# Fitting a minibinder to the edge of a sheet in MopA

The edge of a β-sheet poses a mixed chemical problem. Its backbone needs hydrogen-bond partners, while the side chains around it range from oily to charged, and a binder has to suit them all at once. Here that edge belongs to MopA, a molybdenum-pterin-binding protein from Coriobacteriia, and the partner is a 74-residue minibinder. Every structure and binding outcome below comes from computation, not measurement.

Target sequence: MNGVVSIDLGDATIKADITMEAIESLGLEEGMESYAIIKATNVMFAAGSERIANISARNQLVGTIESVKEGAVNGHVRLALADGSHIMGSITNEAIENLGLKAGEPAVAIIKATDVIVGVE

Starting binder: MIEYRAILSENRRSIFVILTDLDTGEIEEYLFNLPRSPSSKPLSDEQIQRIAKKALRRITSLFDDGDFIEIEIQ

The predicted pose of the binder on its target:
């Protein structure tokens, strides 16, 4: 059985869908400070500033692209959110080019709640 | 053998982590979103070290209780 944890980043909230065993093991309680750990390859992007309708991903975080770095096959997109937090994703160089992702442009980071790791202080 | 790099963002709100498996050449990348201070004050270096170490232990088994991690400033 899984539970949903909401992690407050300031203006944005990240949802994490983790097992009840993990919730109990971490000692998570309402109001407790927690943090999100996100593997870069688990992040998708959409160009623009509008969230995508009718998809099952529970996290759609609108921001401004801070940087794009080219890698061998994948590039690295760092998105800045309004509250100063970041999302970083690794998608193919082809996807970056096709979507026109570049510094200063808006994008939406799309992250499944089951792909968010929760940590506590 | 896993090698790591941890880089604190300029605004001190995020830690970029790179894990390199030196045996296979495989690379994994993570972003840690640091919690906000309850008093709206920036997290101290000691708080960041503690959080980063705990977070790293969630994604790798490299660190023992007494280990210090190196955090670069972007």
């Amino acid at each position: 059985m899984n539970g949903v944890v909401s992690i407050d980043l300031g203006d944005a909230t990240i949802k994490a869908d983790i097992t009840m065993e993990a919730i109990e093991s971490l000692g998570l309680e309402e109001g407790m400070e927690s943090y999100a750990i996100i593997k870069a390859t688990n992040v998708m992007f959409a160009a623009g500033s509008e969230r995508i309708a009718n998809i099952s991903a529970r996290n759609q975080l609108v921001g401004t692209i801070e940087s794009v770095k080219e890698g061998a096959v994948n590039g690295h997109v760092r998105l800045a959110l309004a509250d100063g937090s970041h999302i970083m994703g690794s998608i193919t160089n082809e996807a970056i080019e096709n979507l026109g992702l570049k510094a200063g442009e808006p994008a939406v980071a799309i992250i499944k709640a089951t792909d968010v790791i929760v940590g506590v202080e | 053998m896993i090698e790591y790099r941890a880089i604190l963002s300029e605004n001190r709100r995020s830690i970029f982590v790179i894990l390199t498996d030196l045996d296979t050449g495989e690379i994994e990348e993570y972003l840690f979103n640091l919690p906000r201070s309850p008093s709206s004050k920036p997290l101290s270096d000691e708080q960041i070290q503690r959080i980063a170490k705990k977070a790293l232990r969630r994604i790798t088994s490299l660190f023992d209780d007494g280990d210090f991690i190196e955090i670069e400033i972007q």

The binder's third strand pairs with the target's backbone at A36, I38 and A40, while its helix lies over target Y35 and I37. Mutations always refer to the binder, and each mutant is built from and compared with the best design so far, the incumbent.

## K54Q and I59L

Q: On the helix, K54 rests against target E121 and hydrogen-bonds to its backbone, while I59 grazes target I37 and I117. Is this mutant predicted to bind more strongly than the starting design, or more weakly?

A: More strongly, so it becomes the incumbent. Q54 lies against target Y35 and hydrogen-bonds to it and to the V120 backbone; L59 only brushes I37. The glutamine seems the likelier contributor, though neither mutation is tested alone.

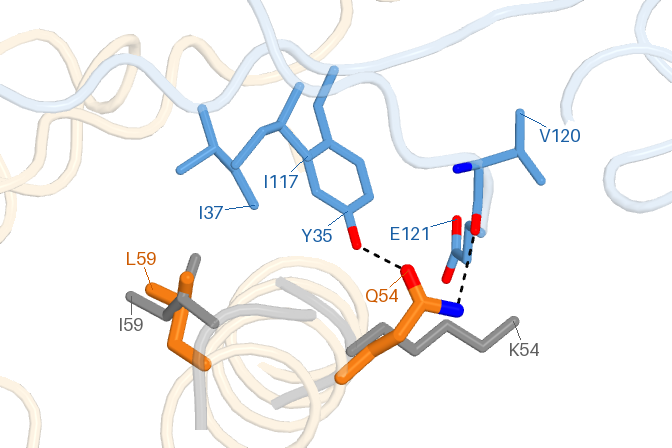
K54Q and I59L near target Y35, I37, I117, V120 and E121, with old side chains gray, new ones orange and target residues blue. Each close-up shows one of several predicted models, with close polar atoms joined by dashes; some don't hold up in repeat predictions, and the text doesn't count them.

## N33L

Q: N33, on the pairing strand, touches target L9 and makes backbone hydrogen bonds with A36. Any predicted binding penalty from N33L?

A: None; it's a bonus, and the mutation stays. Leucine keeps the backbone pairing and nestles among target L9, I14, A36, I38 and I87. This hydrophobic pocket probably suits it better than a polar amide, which is costly to strip of water.

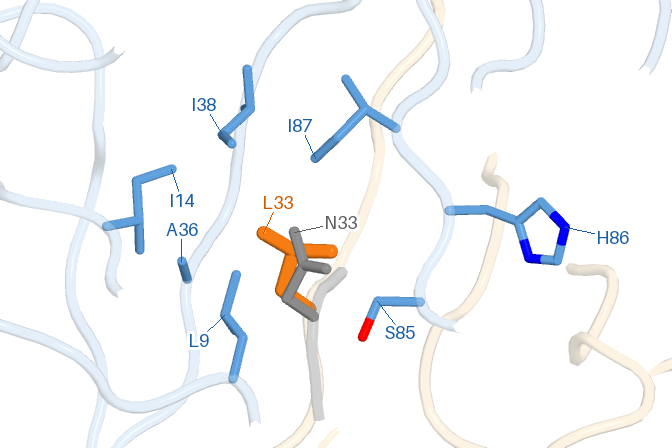
N33L among target L9, I14, A36, I38 and I87.

## F16L, R36K, P38N and E70T

Q: F16, on the second strand, touches target M88. In the loops, R36 meets target G10, P38 meets target E33, and E70 has no lasting partner. Is this mutant a poorer predicted binder than the incumbent?

A: Yes, much poorer. L16 still reaches M88, K36 keeps G10 and pairs with the D8 backbone, N38 largely leaves E33, and T70 stays free. Losing the aromatic ring may hurt, but the blame cannot be assigned.

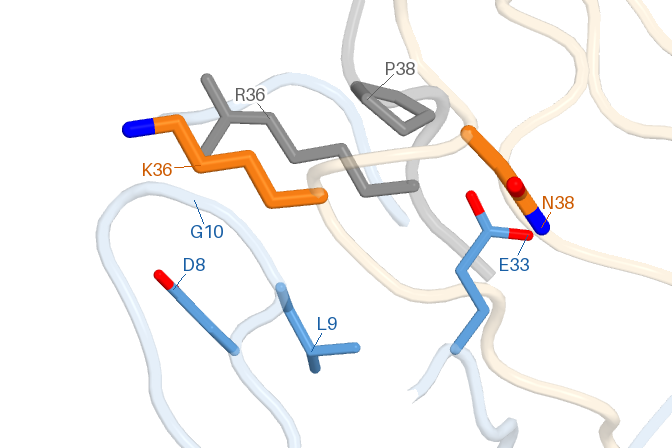
R36K and P38N near target D8, L9, G10 and E33.

## E29Q, L31M, L33A and R50H

Q: Along the pairing strand, E29 hydrogen-bonds to target H76, L31 touches target I87, and L33 fills the pocket. On the helix, R50 forms a salt bridge with target E121. Is this mutant expected to keep, gain or lose binding?

A: Likely to lose a great deal. Q29 and M31 keep their predecessors' contacts, but A33 retains only L9 among the pocket's side chains, and H50 gives up the salt bridge. Either loss could explain the drop.

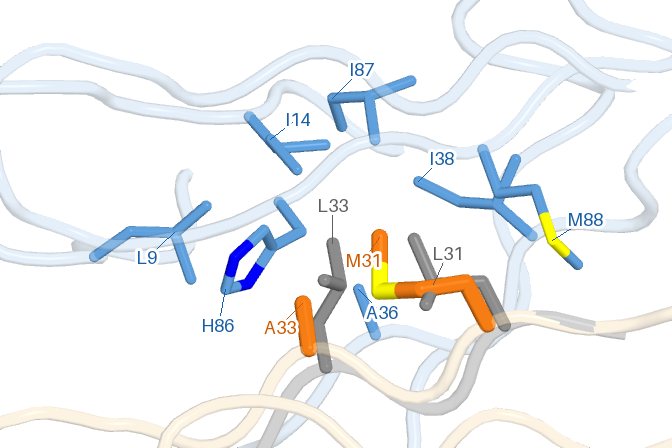
L33A and L31M near target L9, I14, I38, H86 and I87.

## L34I, P38N, L43K and A55G

Q: L34 ends the pairing strand, grazing target S34 and Y35. Loop residue P38 touches target E33, L43 has no regular partner, and A55 on the helix sits against target Y35 and I37. Should I expect these mutations to leave binding intact, or change it?

A: Change it, for the better in the prediction, and all four carry forward. K43 forms salt bridges with target E33 and E121, while I34, N38 and G55 make little or no contact. Placing a positive charge between those acids plausibly helps, though it is not isolated.

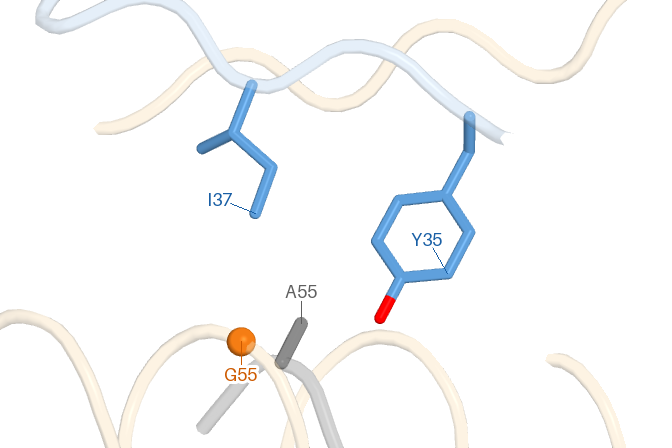
A55G beside target Y35 and I37.

## L33R and R36N

Q: L33 touches target L9, I14 and I87. R36 now pairs with the backbone of target D8, forms a salt bridge with its side chain and touches G10. Is the mutant a stronger or weaker predicted binder than the incumbent?

A: A far weaker one. R33 hydrogen-bonds to target S85 and abandons I14 and I87; N36 trades D8 for hydrogen bonds to D83 and the L9 backbone. Putting a charge at an oily pocket is the likelier problem.

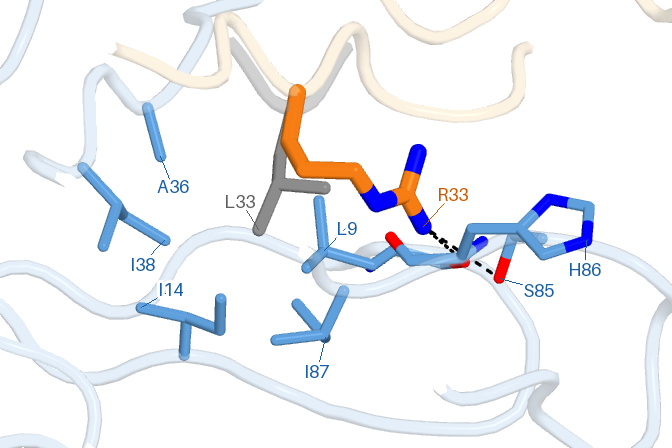
L33R near target L9, I14, S85 and I87.

## F16R, S37T, K43F and Q54R

Q: F16 covers target A40, H76 and M88, and K43 bridges target E33 and E121. S37 skims E33, while Q54 only lightly touches target Y35, V120 and E121 in this model. Any predicted binding penalty here?

A: Yes, a heavy one. R16 keeps only M88, and F43 leans on the acids without offsetting their charge. T37 reaches target D8, and R54 hydrogen-bonds to the E121 backbone. The lost packing and salt bridges are both suspects.

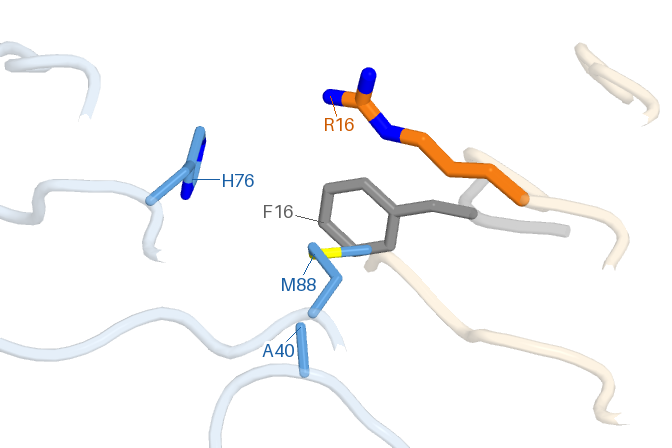
F16R near target A40, H76 and M88.

## S9R and I18Q

Q: S9, on the first strand, brushes target G84 and H86; I18, on the second, brushes target H76. Is the mutant predicted to bind more poorly than the incumbent?

A: Yes, far more poorly. R9 presses against target H86 and R78, bringing positive charges together, and Q18 makes no lasting contact. Repulsion is a reasonable explanation, although I18Q may contribute.

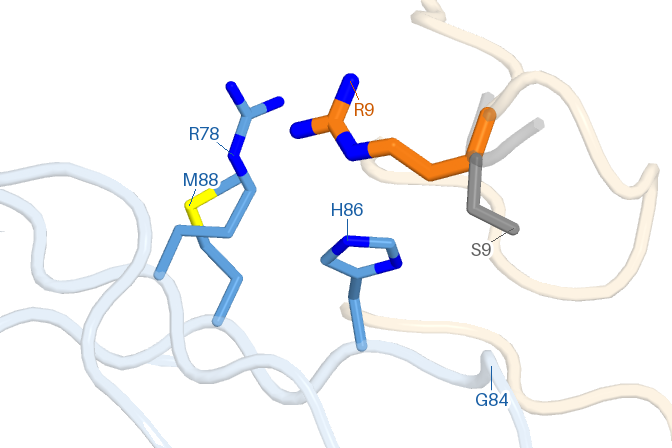
S9R near target R78, G84, H86 and M88.

## I51E

Q: On the helix, I51 lies against target Y35 and E121. Is I51E expected to keep, gain or lose binding?

A: Likely to lose it, by a wide margin. E51 gives up the packing and sits near the negative E121, and the salt bridge from binder K43 to target E33 disappears. Lost hydrophobic contact and repulsion probably act together.

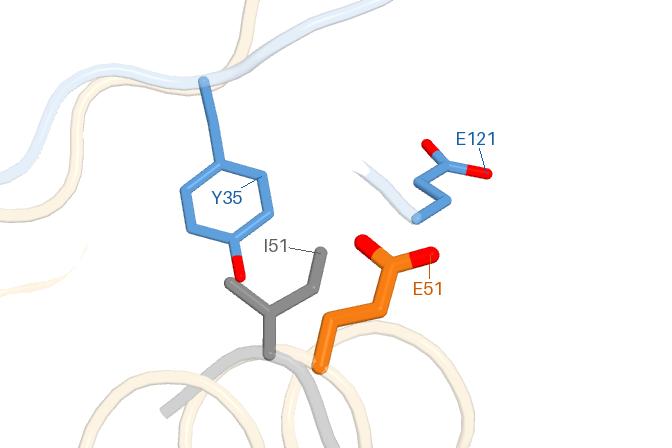
I51E beside target Y35 and E121.

## R5F, F16Y, R36Y and S37R

Q: R5, on the first strand, sits near the similarly charged target K69. F16 covers target A40, H76 and M88, R36 holds target D8 and G10, and S37 skims target E33. Should I expect binding to stay intact, or change?

A: Change, for the worse in the prediction. Y16 preserves the ring's contacts and R37 touches E33, but neither F5 nor Y36 holds on to the target. Losing the grip at 36 may outweigh any relief from repulsion at 5.

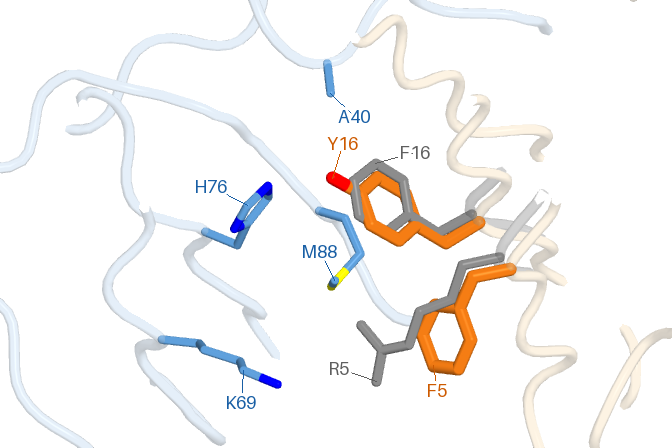
F16Y and R5F near target A40, K69, H76 and M88.

## R36H

Q: R36 touches target G10 and holds D8 by both backbone pairing and a salt bridge. Is R36H predicted to make a stronger binder, or a weaker one?

A: Neither; it comes out about equal, and the incumbent stays. H36 keeps the backbone pairing, touches L9 and G10, and hydrogen-bonds to target D83. The salt bridge therefore appears replaceable.

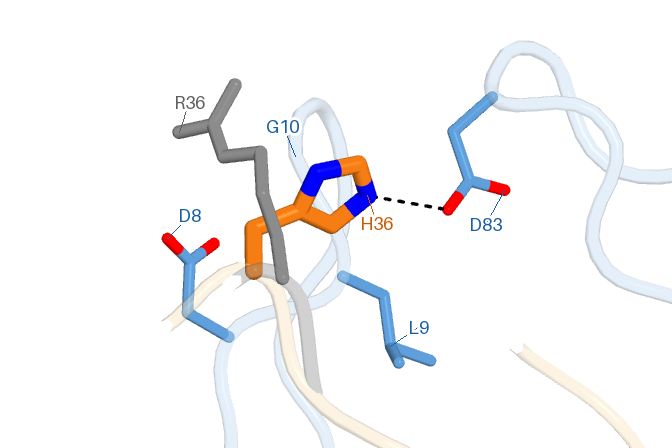
R36H near target D8, L9, G10 and D83.

## E10Q and L59V

Q: Loop residue E10 has no regular partner, while L59 now rests on target I37 and I117. Any predicted binding penalty from these mutations?

A: None; they bring a gain, and both are kept. V59 touches the same isoleucines and Q10 remains free, so their own contacts do not explain it. Binder Q54 gains packing and G55 a backbone hydrogen bond with target Y35, suggesting that the helix settles better.

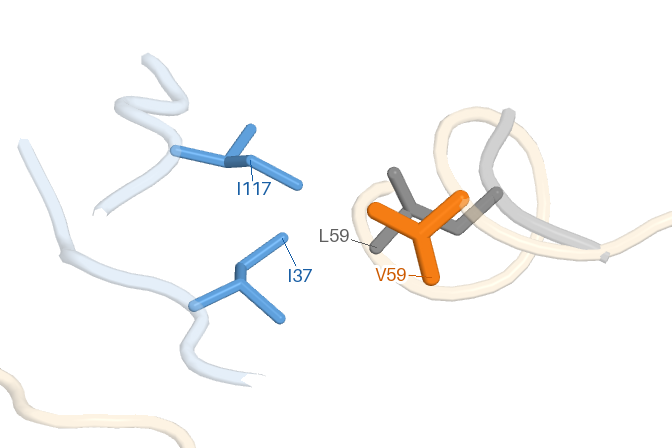
L59V beside target I37 and I117.

## F16R and K43F

Q: F16 still covers target A40, H76 and M88, and K43 still bridges target E33 and E121. Is this mutant a poorer predicted binder than the incumbent?

A: Yes, much poorer. R16 again keeps only M88, and F43 scarcely reaches E33. The pair is damaging even without S37T and Q54R, though the two mutations' shares remain unknown.

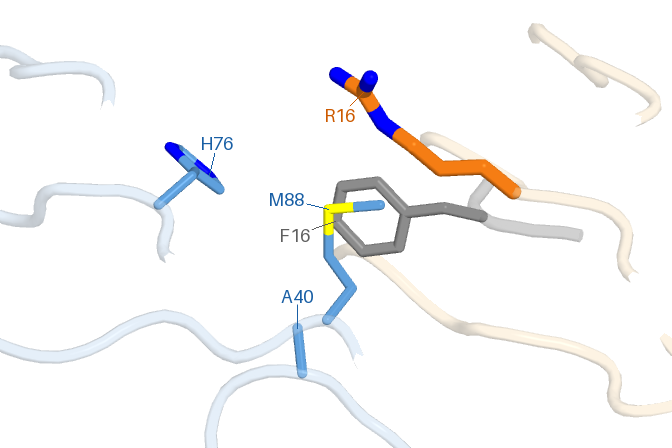
F16R near target A40, H76 and M88.

## S37T

Q: Loop residue S37 has no lasting target contact in this incumbent. Is S37T expected to keep, gain or lose binding?

A: Likely to keep it, so the incumbent stands. T37 also stays clear of the target. Binder R36 loses its salt bridge to target D8, further evidence that this bridge is dispensable.

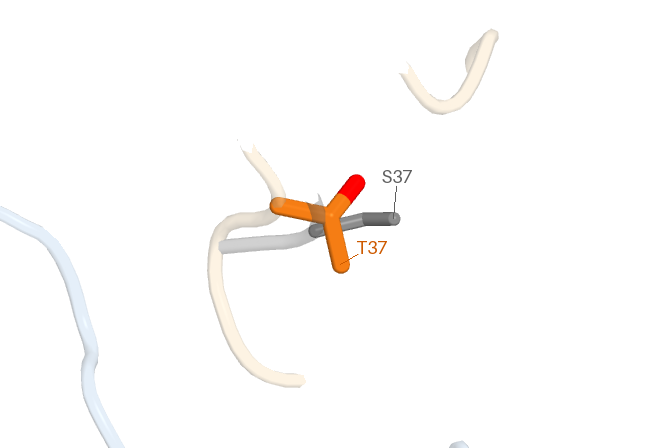
S37T, with no target residue close enough to draw.

## M1G and I15L

Q: Neither M1, at the chain's start, nor I15, on the second strand, regularly touches the target. Should I expect these mutations to leave binding intact, or change it?

A: Leave it about intact, by prediction, and they are not adopted. Neither new residue engages the target, and small contact shifts elsewhere seem to balance out.

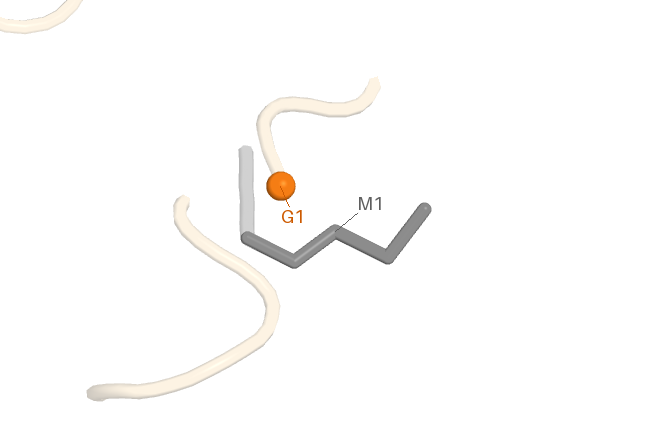
M1G, with no target residue close enough to draw.

## L31Y

Q: L31 pairs with the backbone of target I38 and rests on I87. Is L31Y a stronger or weaker predicted binder than the incumbent?

A: A weaker one. Y31 keeps those contacts, adds H86 and M88, and hydrogen-bonds to the H86 backbone. However, binder N11 loses its hold on target D83 and G84, so the bulky ring may be displacing the neighboring loop.

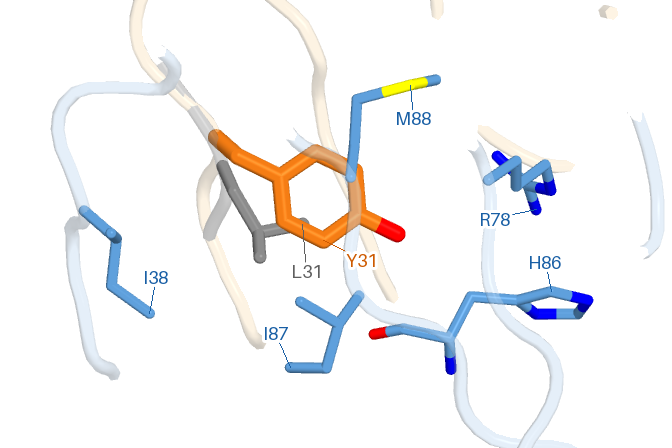
L31Y near target I38, R78, H86, I87 and M88.

## What MopA asks of a binder

The best design is the incumbent established by E10Q and L59V, predicted to bind far better than the start. In all, it carries E10Q, N33L, L34I, P38N, L43K, K54Q, A55G and I59V.

Final binder: MIEYRAILSQNRRSIFVILTDLDTGEIEEYLFLIPRSNSSKPKSDEQIQRIAKQGLRRVTSLFDDGDFIEIEIQ

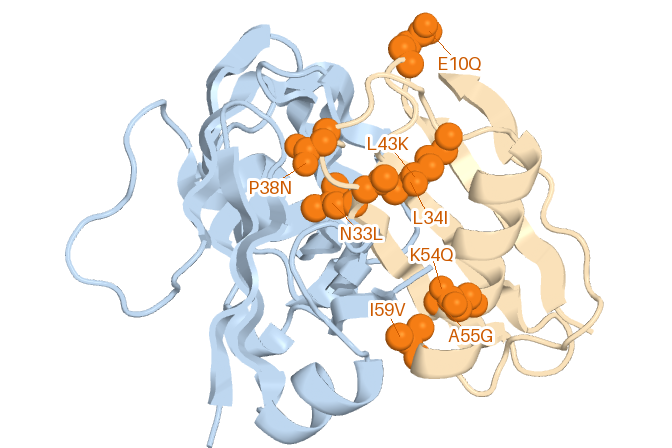
The final complex, with the target pale blue, the binder pale orange and side chains that differ from the start as orange spheres.

The predictions favor a strand whose positions 29, 31 and 33 pair with the target's backbone at A40, I38 and A36. They favor leucine at 33, in the pocket formed by target L9, I14 and I87, and leucine over tyrosine at 31. On the helix, they favor a hydrophobic side chain at 51, against target Y35.

With less certainty, because these positions changed only alongside others, they favor an aromatic ring at 16 over target H76 and M88, positive charges at 43 and 50 near the target's glutamates, glutamine at 54 beside Y35, and valine at 59 against I37 and I117. Position 36 accepts arginine or histidine, both of which pair with the target's D8 backbone.

The predictions argue against an acid near target E121 and, more tentatively, against a base near target R78 or a tiny or charged residue in the pocket. Extra contacts alone are no assurance of better predicted binding, especially when a larger side chain may unsettle its neighbors.